The starting design is a 91-residue minibinder aimed at the methylated-DNA-[protein]-cysteine S-methyltransferase of Thiohalomonas denitrificans. Every structure here is a computer model, and every verdict on binding is a prediction drawn from the modeled interface.

Target: MSAISFDAVISTPLPGSWRVGFGLQAGRLSTLDFLPPRTPLVASGRPEVQRIAELLTDYFQDPHTTLRRIPLAPARTPFQARVRELMSAIPVGQTRSYGELAGQLRTASRAVAGACRANPVALVVPCHRVVSVSGPGGFMGAVDGPPLELKAWLLKHESV

Starting binder: NLSSSPSLQRLTKRGYRALAEAILNSDSEEEAFARAKQAYEEIAASGEYSKEELEAGLFAMDALFEMVDMSESGTPAERVADLRRIWREEQ

Predicted structure:
């Protein structure tokens, strides 16, 4: 049971009936996480939360739904902000390697991987589109199991 | 280019040392982050570096911090040893 309070939790077509929870700070999306099945659904009466929930639902129906316009809480560091910018620029249906992003920032791949792992706003900041040269890489701090199944699903969803 | 300037190289080394000290004296990532930022602000207040150098140095220190896995079990000394190894590889 997570101690984090979400402003909304929605159902999704993700494998294993995983859910998406998200929260705002000062009207800006600050967290988005994939949650285990049976995490209680949470609806909100707040229009800005409802709009985000609708956009996410639309994304699961059509991967070309634009999520980039959702206002985000600031990144914690300038480094994280730059990695976030590069991740967000990866078009739907495409991927980039950690090394490619690291080259653009003139930094180490491991630093980029750390920032991708620390991304508090999964999906909207598309850390799932960053992969290793030899495979999918990690997701949600894991290198196998259900989190990688979610990453694979998202990439397949975006490829059609 | 700014990344090869001797002044920036010195600042980057000071940032590394500040980060190492912050990690050594912290139990959590949040505490280490706060300590490192405070130490960097003191360096910035010295007036020794340009705004551009300070921005580049902070970027470098924050990138180093992303490479240290504070979420795993380990003592502060072990985490600093990991940072020290990373620093040598980046040289």
């Amino acid at each position: 049971m997570s101690a984090i309070s979400f402003d909304a939790v929605i159902s999704t077509p993700l494998p294993g009936s995983w859910r998406v929870g998200f929260g705002l700070q000062a009207g800006r999306l600050s967290t988005l996480d994939f949650l285990p099945p049976r995490t209680p659904l949470v609806a909100s009466g707040r229009p800005e939360v409802q709009r985000i929930a609708e956009l996410l639902t639309d994304y699961f129906q059509d991967p070309h739904t634009t999520l980039r316009r959702i206002p985000l809480a600031p990144a914690r560091t300038p480094f994280q902000a730059r990695v976030r910018e590069l991740m967000s620029a990866i078009p739907v249906g495409q991927t980039r390697s950690y090394g490619e992003l690291a080259g653009q920032l003139r930094t180490a791949s491991r630093a980029v991987a750390g920032a991708c792992r620390a991304n508090p706003v999964a999906l909207v900041v598309p850390c799932h589109r960053v992969v290793s040269v030899s495979g999918p890489g990690g997701f949600m701090g894991a290198v196998d199991g259900p989190p990688l199944e979610l990453k694979a699903w998202l990439l397949k969803h975006e490829s059609v | 280019n700014l990344s090869s300037s001797p002044s920036l190289q010195r600042l980057t080394k000071r940032g590394y040392r500040a980060l190492a000290e912050a990690i050594l004296n912290s139990d959590s990532e949040e505490e280490a982050f706060a300590r490192a930022k405070q130490a960097y602000e003191e360096i910035a207040a010295s007036g020794e570096y340009s705004k551009e150098e300070l921005e580049a140095g902070l970027f470098a220190m924050d990138a180093l911090f992303e490479m240290v896995d504070m979420s795993e079990s380990g003592t502060p000394a072990e985490r600093v040893a990991d940072l020290r190894r990373i620093w040598r590889e980046e040289q």

The binder's third helix makes most of the contact. Its Phe59, Ala63 and Glu66 gather around the target's Phe79, while Asp62 rests on target Thr77 and Met67 lies against target Arg110 and Ala111. From the second helix, Glu29 forms a salt bridge with target Arg76, and Phe33 covers that arginine and Thr77. Each step edits the parent, our best design so far.

## Step 1: Position 33

We change the binder's phenylalanine 33 to valine, and predicted binding is much weaker. Valine still touches target Arg76 but loses Thr77, so it is probably too short to cover this loop. Phenylalanine stays.

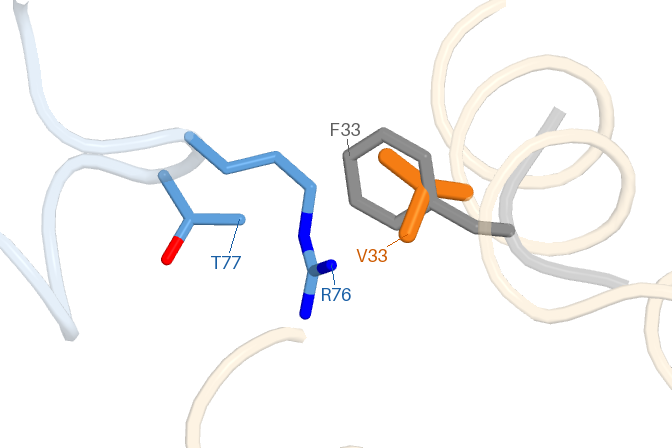
Phenylalanine 33 to valine beside Arg76 and Thr77, with the old side chain gray, the new one orange and target residues blue. Each close-up shows one of several predicted models, with close polar atoms joined by dashes; the text counts only contacts that most of the models share.

## Step 2: Positions 29 and 33

Glutamate 29 to leucine, with phenylalanine 33 to isoleucine, gives far weaker predicted binding. The model cannot place this binder reliably. Leucine cannot form a salt bridge with target Arg76, and isoleucine may fit the loop poorly, but we cannot separate the two. We keep neither.

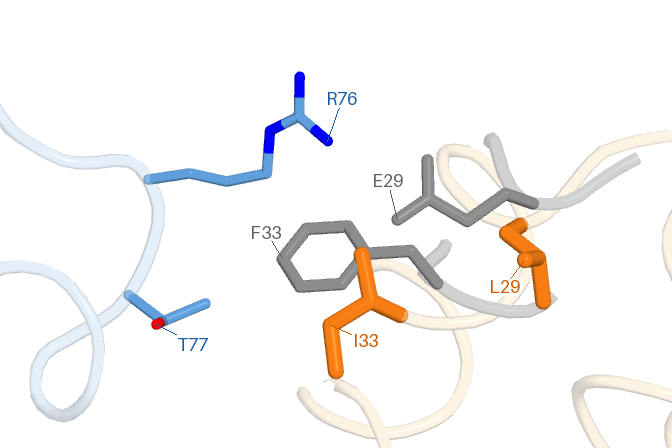
Glutamate 29 to leucine and phenylalanine 33 to isoleucine near target Arg76 and Thr77.

## Step 3: Positions 33 and 66

Now take phenylalanine 33 to leucine and glutamate 66 to tyrosine. Predicted binding is stronger. Leucine preserves contact with target Arg76 and Thr77. Glu66 lay against target Phe79, Ala111, Gly114 and Ala115 and hydrogen-bonded to Gln80. Tyrosine covers the same patch, extends to Ala118 and hydrogen-bonds to Thr77 instead. A ring plausibly suits this largely nonpolar surface, though the edits share the credit. Both enter the parent.

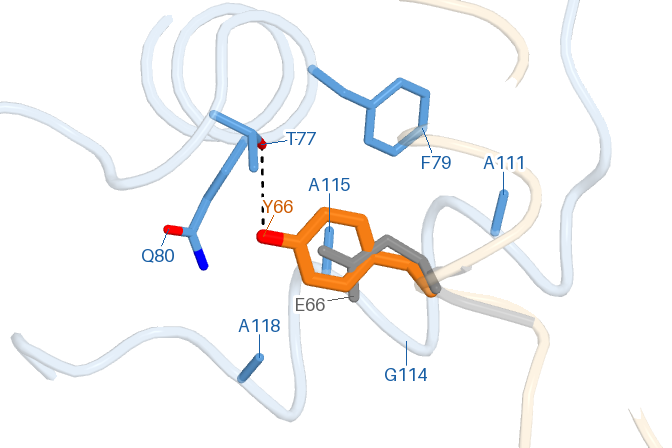
Glutamate 66 to tyrosine among target Thr77, Phe79, Gln80, Ala111, Gly114, Ala115 and Ala118.

## Step 4: Positions 63 and 69

With alanine 63 to valine and aspartate 69 to glutamine, predicted binding becomes much weaker. Yet valine adds target Ala111 to its Phe79 contact, previously unengaged position 69 gains a backbone hydrogen bond with target Arg117, and the binder's Met70 joins the interface. These gains do not explain the result, and the parent stands.

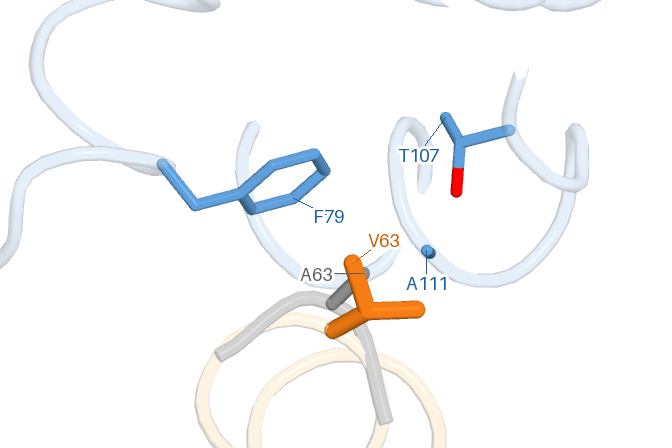
Alanine 63 to valine near target Phe79, Thr107 and Ala111.

## Step 5: Positions 29 and 66

Next come glutamate 29 to aspartate and tyrosine 66 to lysine. Predicted binding is far weaker, with no dependable binding position. Aspartate shortens the reach toward target Arg76, while lysine replaces the ring beside Phe79 with a flexible, positively charged chain. Either could hurt, and both are dropped.

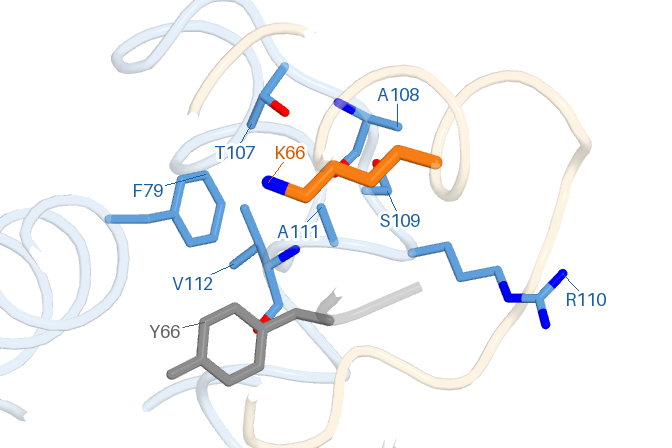
Tyrosine 66 to lysine, overlaid on the parent's pose, near target Phe79, Arg110 and Ala111.

## Step 6: Positions 29 and 63

Pairing glutamate 29 to aspartate with alanine 63 to leucine also leaves predicted binding much weaker. The binder's placement is uncertain. Leucine may crowd target Phe79 where alanine sat snugly, although the shortened acid could matter too. Neither carries forward.

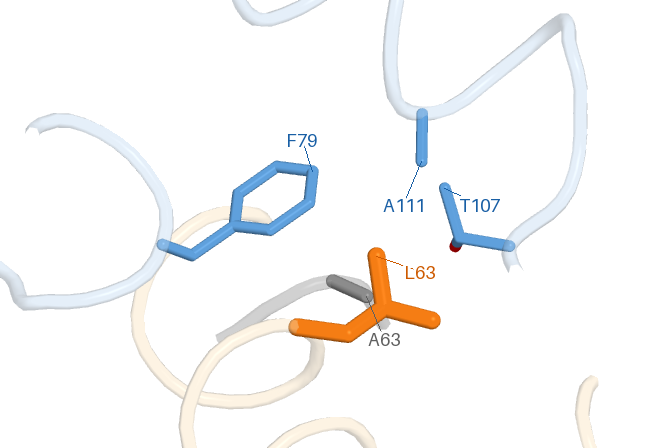
Alanine 63 to leucine beside target Phe79, Thr107 and Ala111.

## Step 7: Position 66

What about tyrosine 66 to asparagine, on its own? Predicted binding is much weaker. Asparagine hydrogen-bonds to target Gln80 and retains Phe79, Gly114 and Ala115, but loses Thr77, Ala111 and Ala118. A small polar group apparently cannot replace the ring's broad coverage, so tyrosine remains.

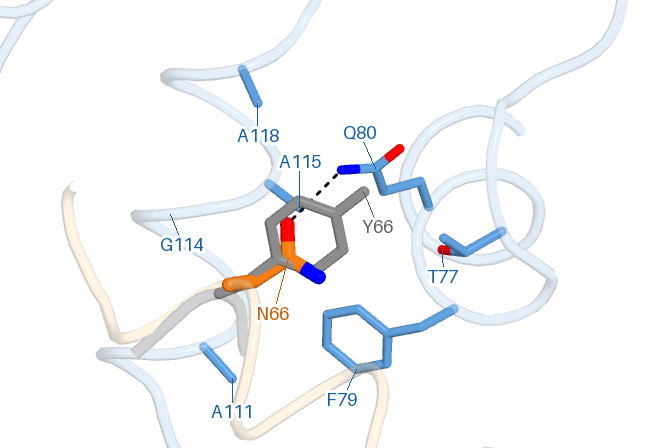
Tyrosine 66 to asparagine among target Thr77, Phe79, Gln80, Ala111 and Ala118.

## Step 8: Positions 62 and 66

Aspartate 62 to histidine and tyrosine 66 to leucine together make predicted binding far weaker. No convincing complex emerges. Both original residues touched target Thr77 and Phe79. Leucine lacks tyrosine's reach and hydroxyl, a plausible cost, but histidine's part is unresolved. The parent is unchanged.

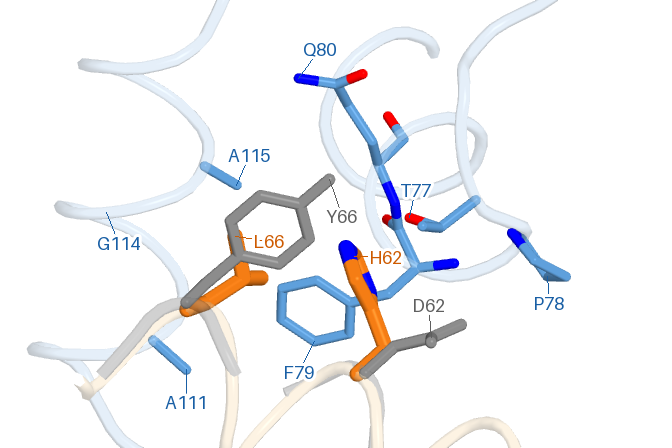
Aspartate 62 to histidine and tyrosine 66 to leucine, overlaid on the parent's pose, near target Thr77, Pro78 and Phe79.

## Step 9: Position 60

We change alanine 60 to asparagine, and predicted binding is stronger. Neither residue touches the target consistently, and the binder's Met67 even loses contact with target Ala108. The contacts offer no explanation, but Asn60 joins the parent.

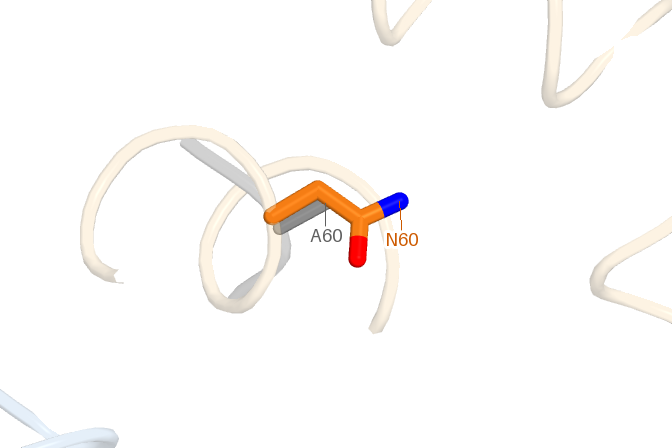
Alanine 60 to asparagine, with no target residue near enough to show.

## Step 10: Positions 59 and 62

After phenylalanine 59 to tyrosine and aspartate 62 to leucine, predicted binding is much weaker. The model finds no trustworthy arrangement. Phe59 nestled against target Phe79, Arg82 and Leu105, where an added hydroxyl may fit badly. Leucine, meanwhile, removes a polar group beside target Thr77. We discard both.

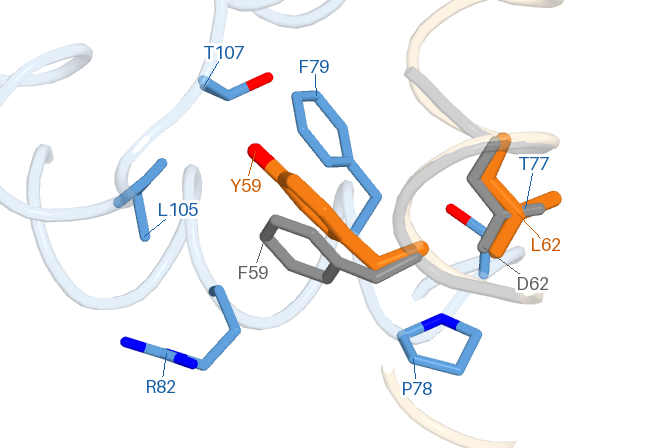
Phenylalanine 59 to tyrosine and aspartate 62 to leucine, overlaid on the parent's pose, near target Thr77, Phe79, Arg82 and Leu105.

## Step 11: Positions 59 and 65

Predicted binding for phenylalanine 59 to alanine with phenylalanine 65 to leucine is far weaker. Again the docking is unresolved. Phe65 only grazed target Arg76, so losing the Phe59 ring against Phe79 and Leu105 seems the likelier cause, though untested alone. Both phenylalanines stay.

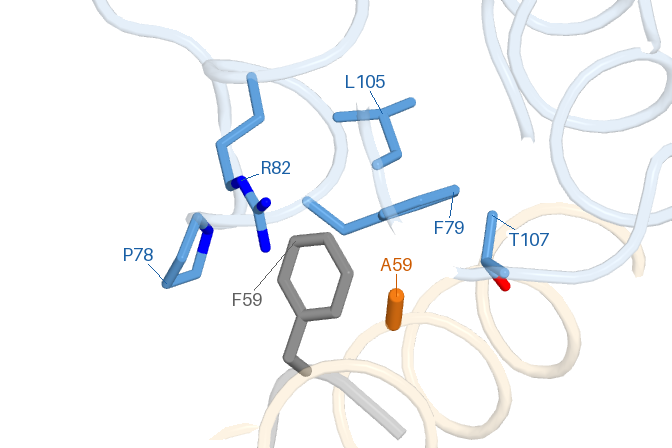
Phenylalanine 59 to alanine near target Phe79, Arg82 and Leu105.

## Step 12: Positions 8 and 66

Here leucine 8 to glycine accompanies tyrosine 66 to glutamate. Predicted binding is much weaker, and the binder has no well-defined seat. Glutamate gives up the ring against target Phe79, yet the starting design docked with it. Leu8 made no lasting target contact, but glycine may loosen the first helix. Neither edit is kept.

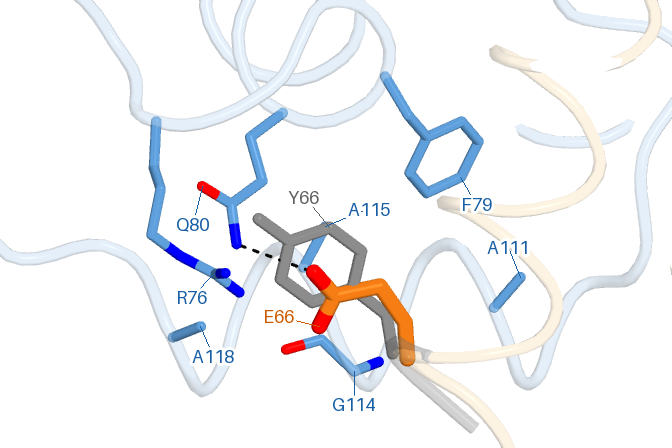
Tyrosine 66 to glutamate near target Phe79, Gln80, Ala111 and Ala115.

## Step 13: Positions 66 and 67

Tyrosine 66 to serine, plus methionine 67 to leucine, yields far weaker predicted binding. The modeled orientation is unreliable. Serine is probably too small to span target Thr77 through to Ala118, and branched leucine may not follow Arg110 and Ala111 as methionine did. We stay with the parent.

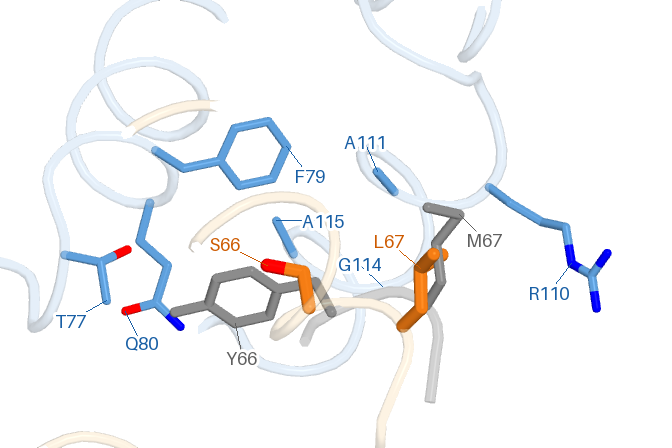
Tyrosine 66 to serine and methionine 67 to leucine near target Thr77, Phe79, Arg110 and Ala111.

## Step 14: Positions 59 and 63

Consider phenylalanine 59 to lysine and alanine 63 to glycine. Predicted binding is much weaker, with no settled fit. Both edits alter contacts with target Phe79: lysine brings positive charge near target Arg82, and glycine removes a methyl group and may destabilize the helix. Both are set aside.

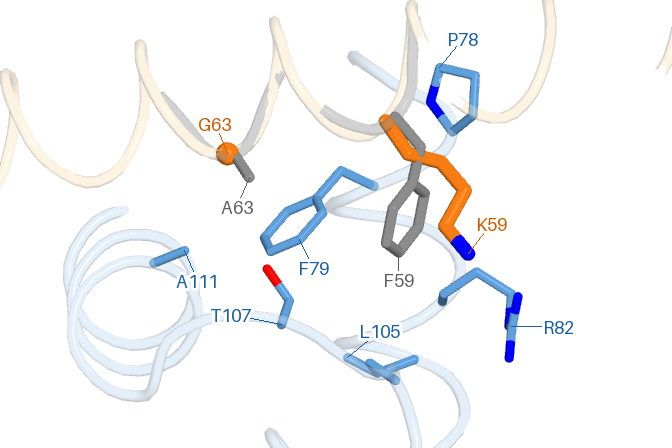
Phenylalanine 59 to lysine and alanine 63 to glycine, overlaid on the parent's pose, near target Phe79, Arg82 and Leu105.

## Step 15: Positions 37 and 62

With lysine 37 to glutamate and aspartate 62 to histidine, predicted binding is stronger. Lys37 had no regular partner, whereas glutamate forms a salt bridge with target Arg76, as the binder's Glu30 now does too. Histidine keeps target Thr77 and Phe79 and adds Pro78. Better charge matching and the extra ring could each help, and both enter the parent. This also points toward Leu66 as the trouble in step 8.

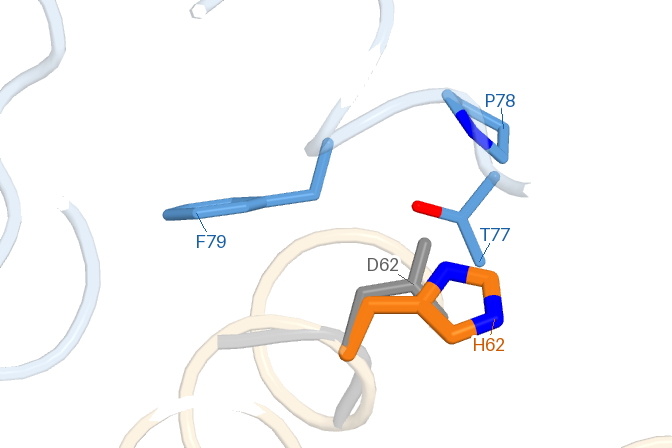
Aspartate 62 to histidine against target Thr77, Pro78 and Phe79.

## Step 16: Position 67

Changing methionine 67 to tyrosine makes predicted binding weaker. Both residues touch target Ala108, Arg110 and Ala111. Elsewhere on the binder, His62 loses target Phe79 while Phe59 gains Pro78, so the rigid ring may nudge the helix. Methionine stays.

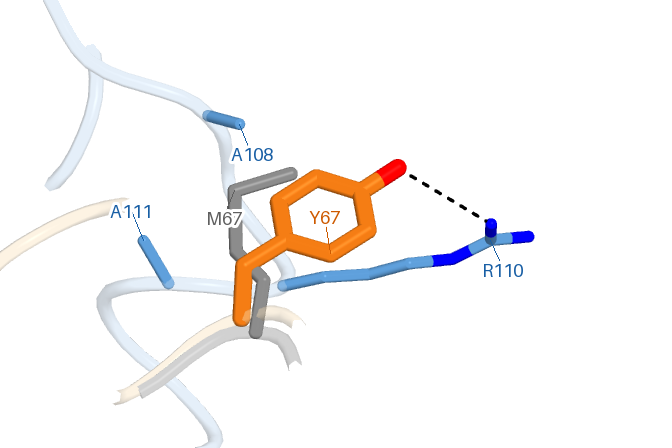
Methionine 67 to tyrosine beside target Ala108, Arg110 and Ala111.

## Step 17: Position 82

For the binder's aspartate 82 to glutamate, predicted binding is essentially unchanged. The longer acid reaches target Arg110 and forms a salt bridge that aspartate lacked. Perhaps competition from water offsets the attraction. We retain aspartate.

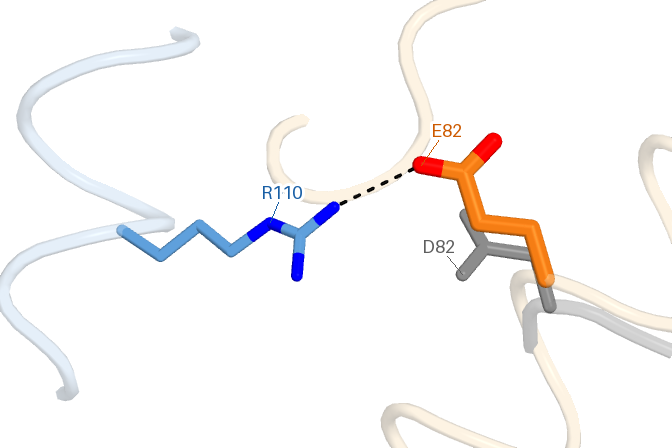
Aspartate 82 to glutamate near target Arg110.

## Step 18: Position 66

We change tyrosine 66 to phenylalanine, and predicted binding is weaker. The ring keeps its nonpolar partners and picks up target Gln80, but loses Thr77, hydrogen bond included. The penalty is milder than with asparagine, suggesting that the ring does much of the work and the hydroxyl adds to it. Tyrosine stays.

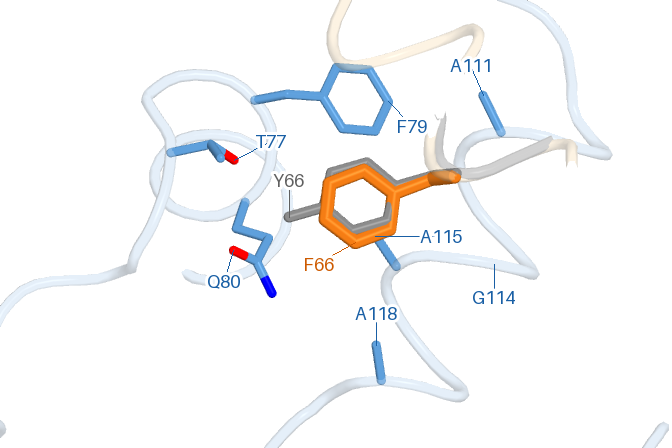
Tyrosine 66 to phenylalanine among target Thr77, Phe79, Gln80, Ala111, Gly114, Ala115 and Ala118.

## The design and its target

The best design comes from step 15 and carries Leu33, Glu37, Asn60, His62 and Tyr66. Its interface is modeled with confidence, and its predicted binding is much stronger than at the start.

Final binder: NLSSSPSLQRLTKRGYRALAEAILNSDSEEEALARAEQAYEEIAASGEYSKEELEAGLFNMHALFYMVDMSESGTPAERVADLRRIWREEQ

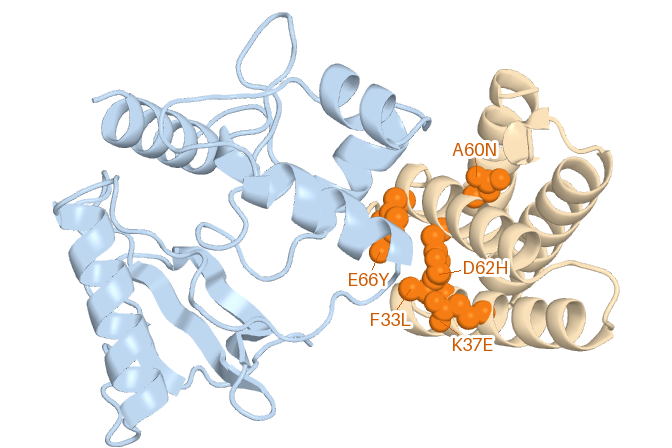
The final complex, with the target pale blue, the binder pale orange and side chains that differ from the start as orange spheres.

So what does this target want? The predictions favor a helix that surrounds target Phe79. The clearest preference is tyrosine at binder position 66, covering the Ala111 to Ala118 surface and hydrogen-bonding to Thr77. Flexible methionine is preferred to tyrosine at 67. Phenylalanine at 59, histidine at 62 and small alanine at 63 complete the patch, though these were only tested in paired edits. At the target's Arg76 loop, the favored design offers glutamates at 30 and 37, with leucine at 33 reaching Thr77. Asparagine at 60 helps for reasons the contacts do not reveal.

The predictions argue against small or charged replacements for the rings at 59 and 66, against valine at 33 and, more tentatively, against extra bulk at 63. They also caution us that an added contact, even a salt bridge to target Arg110, need not make a better design.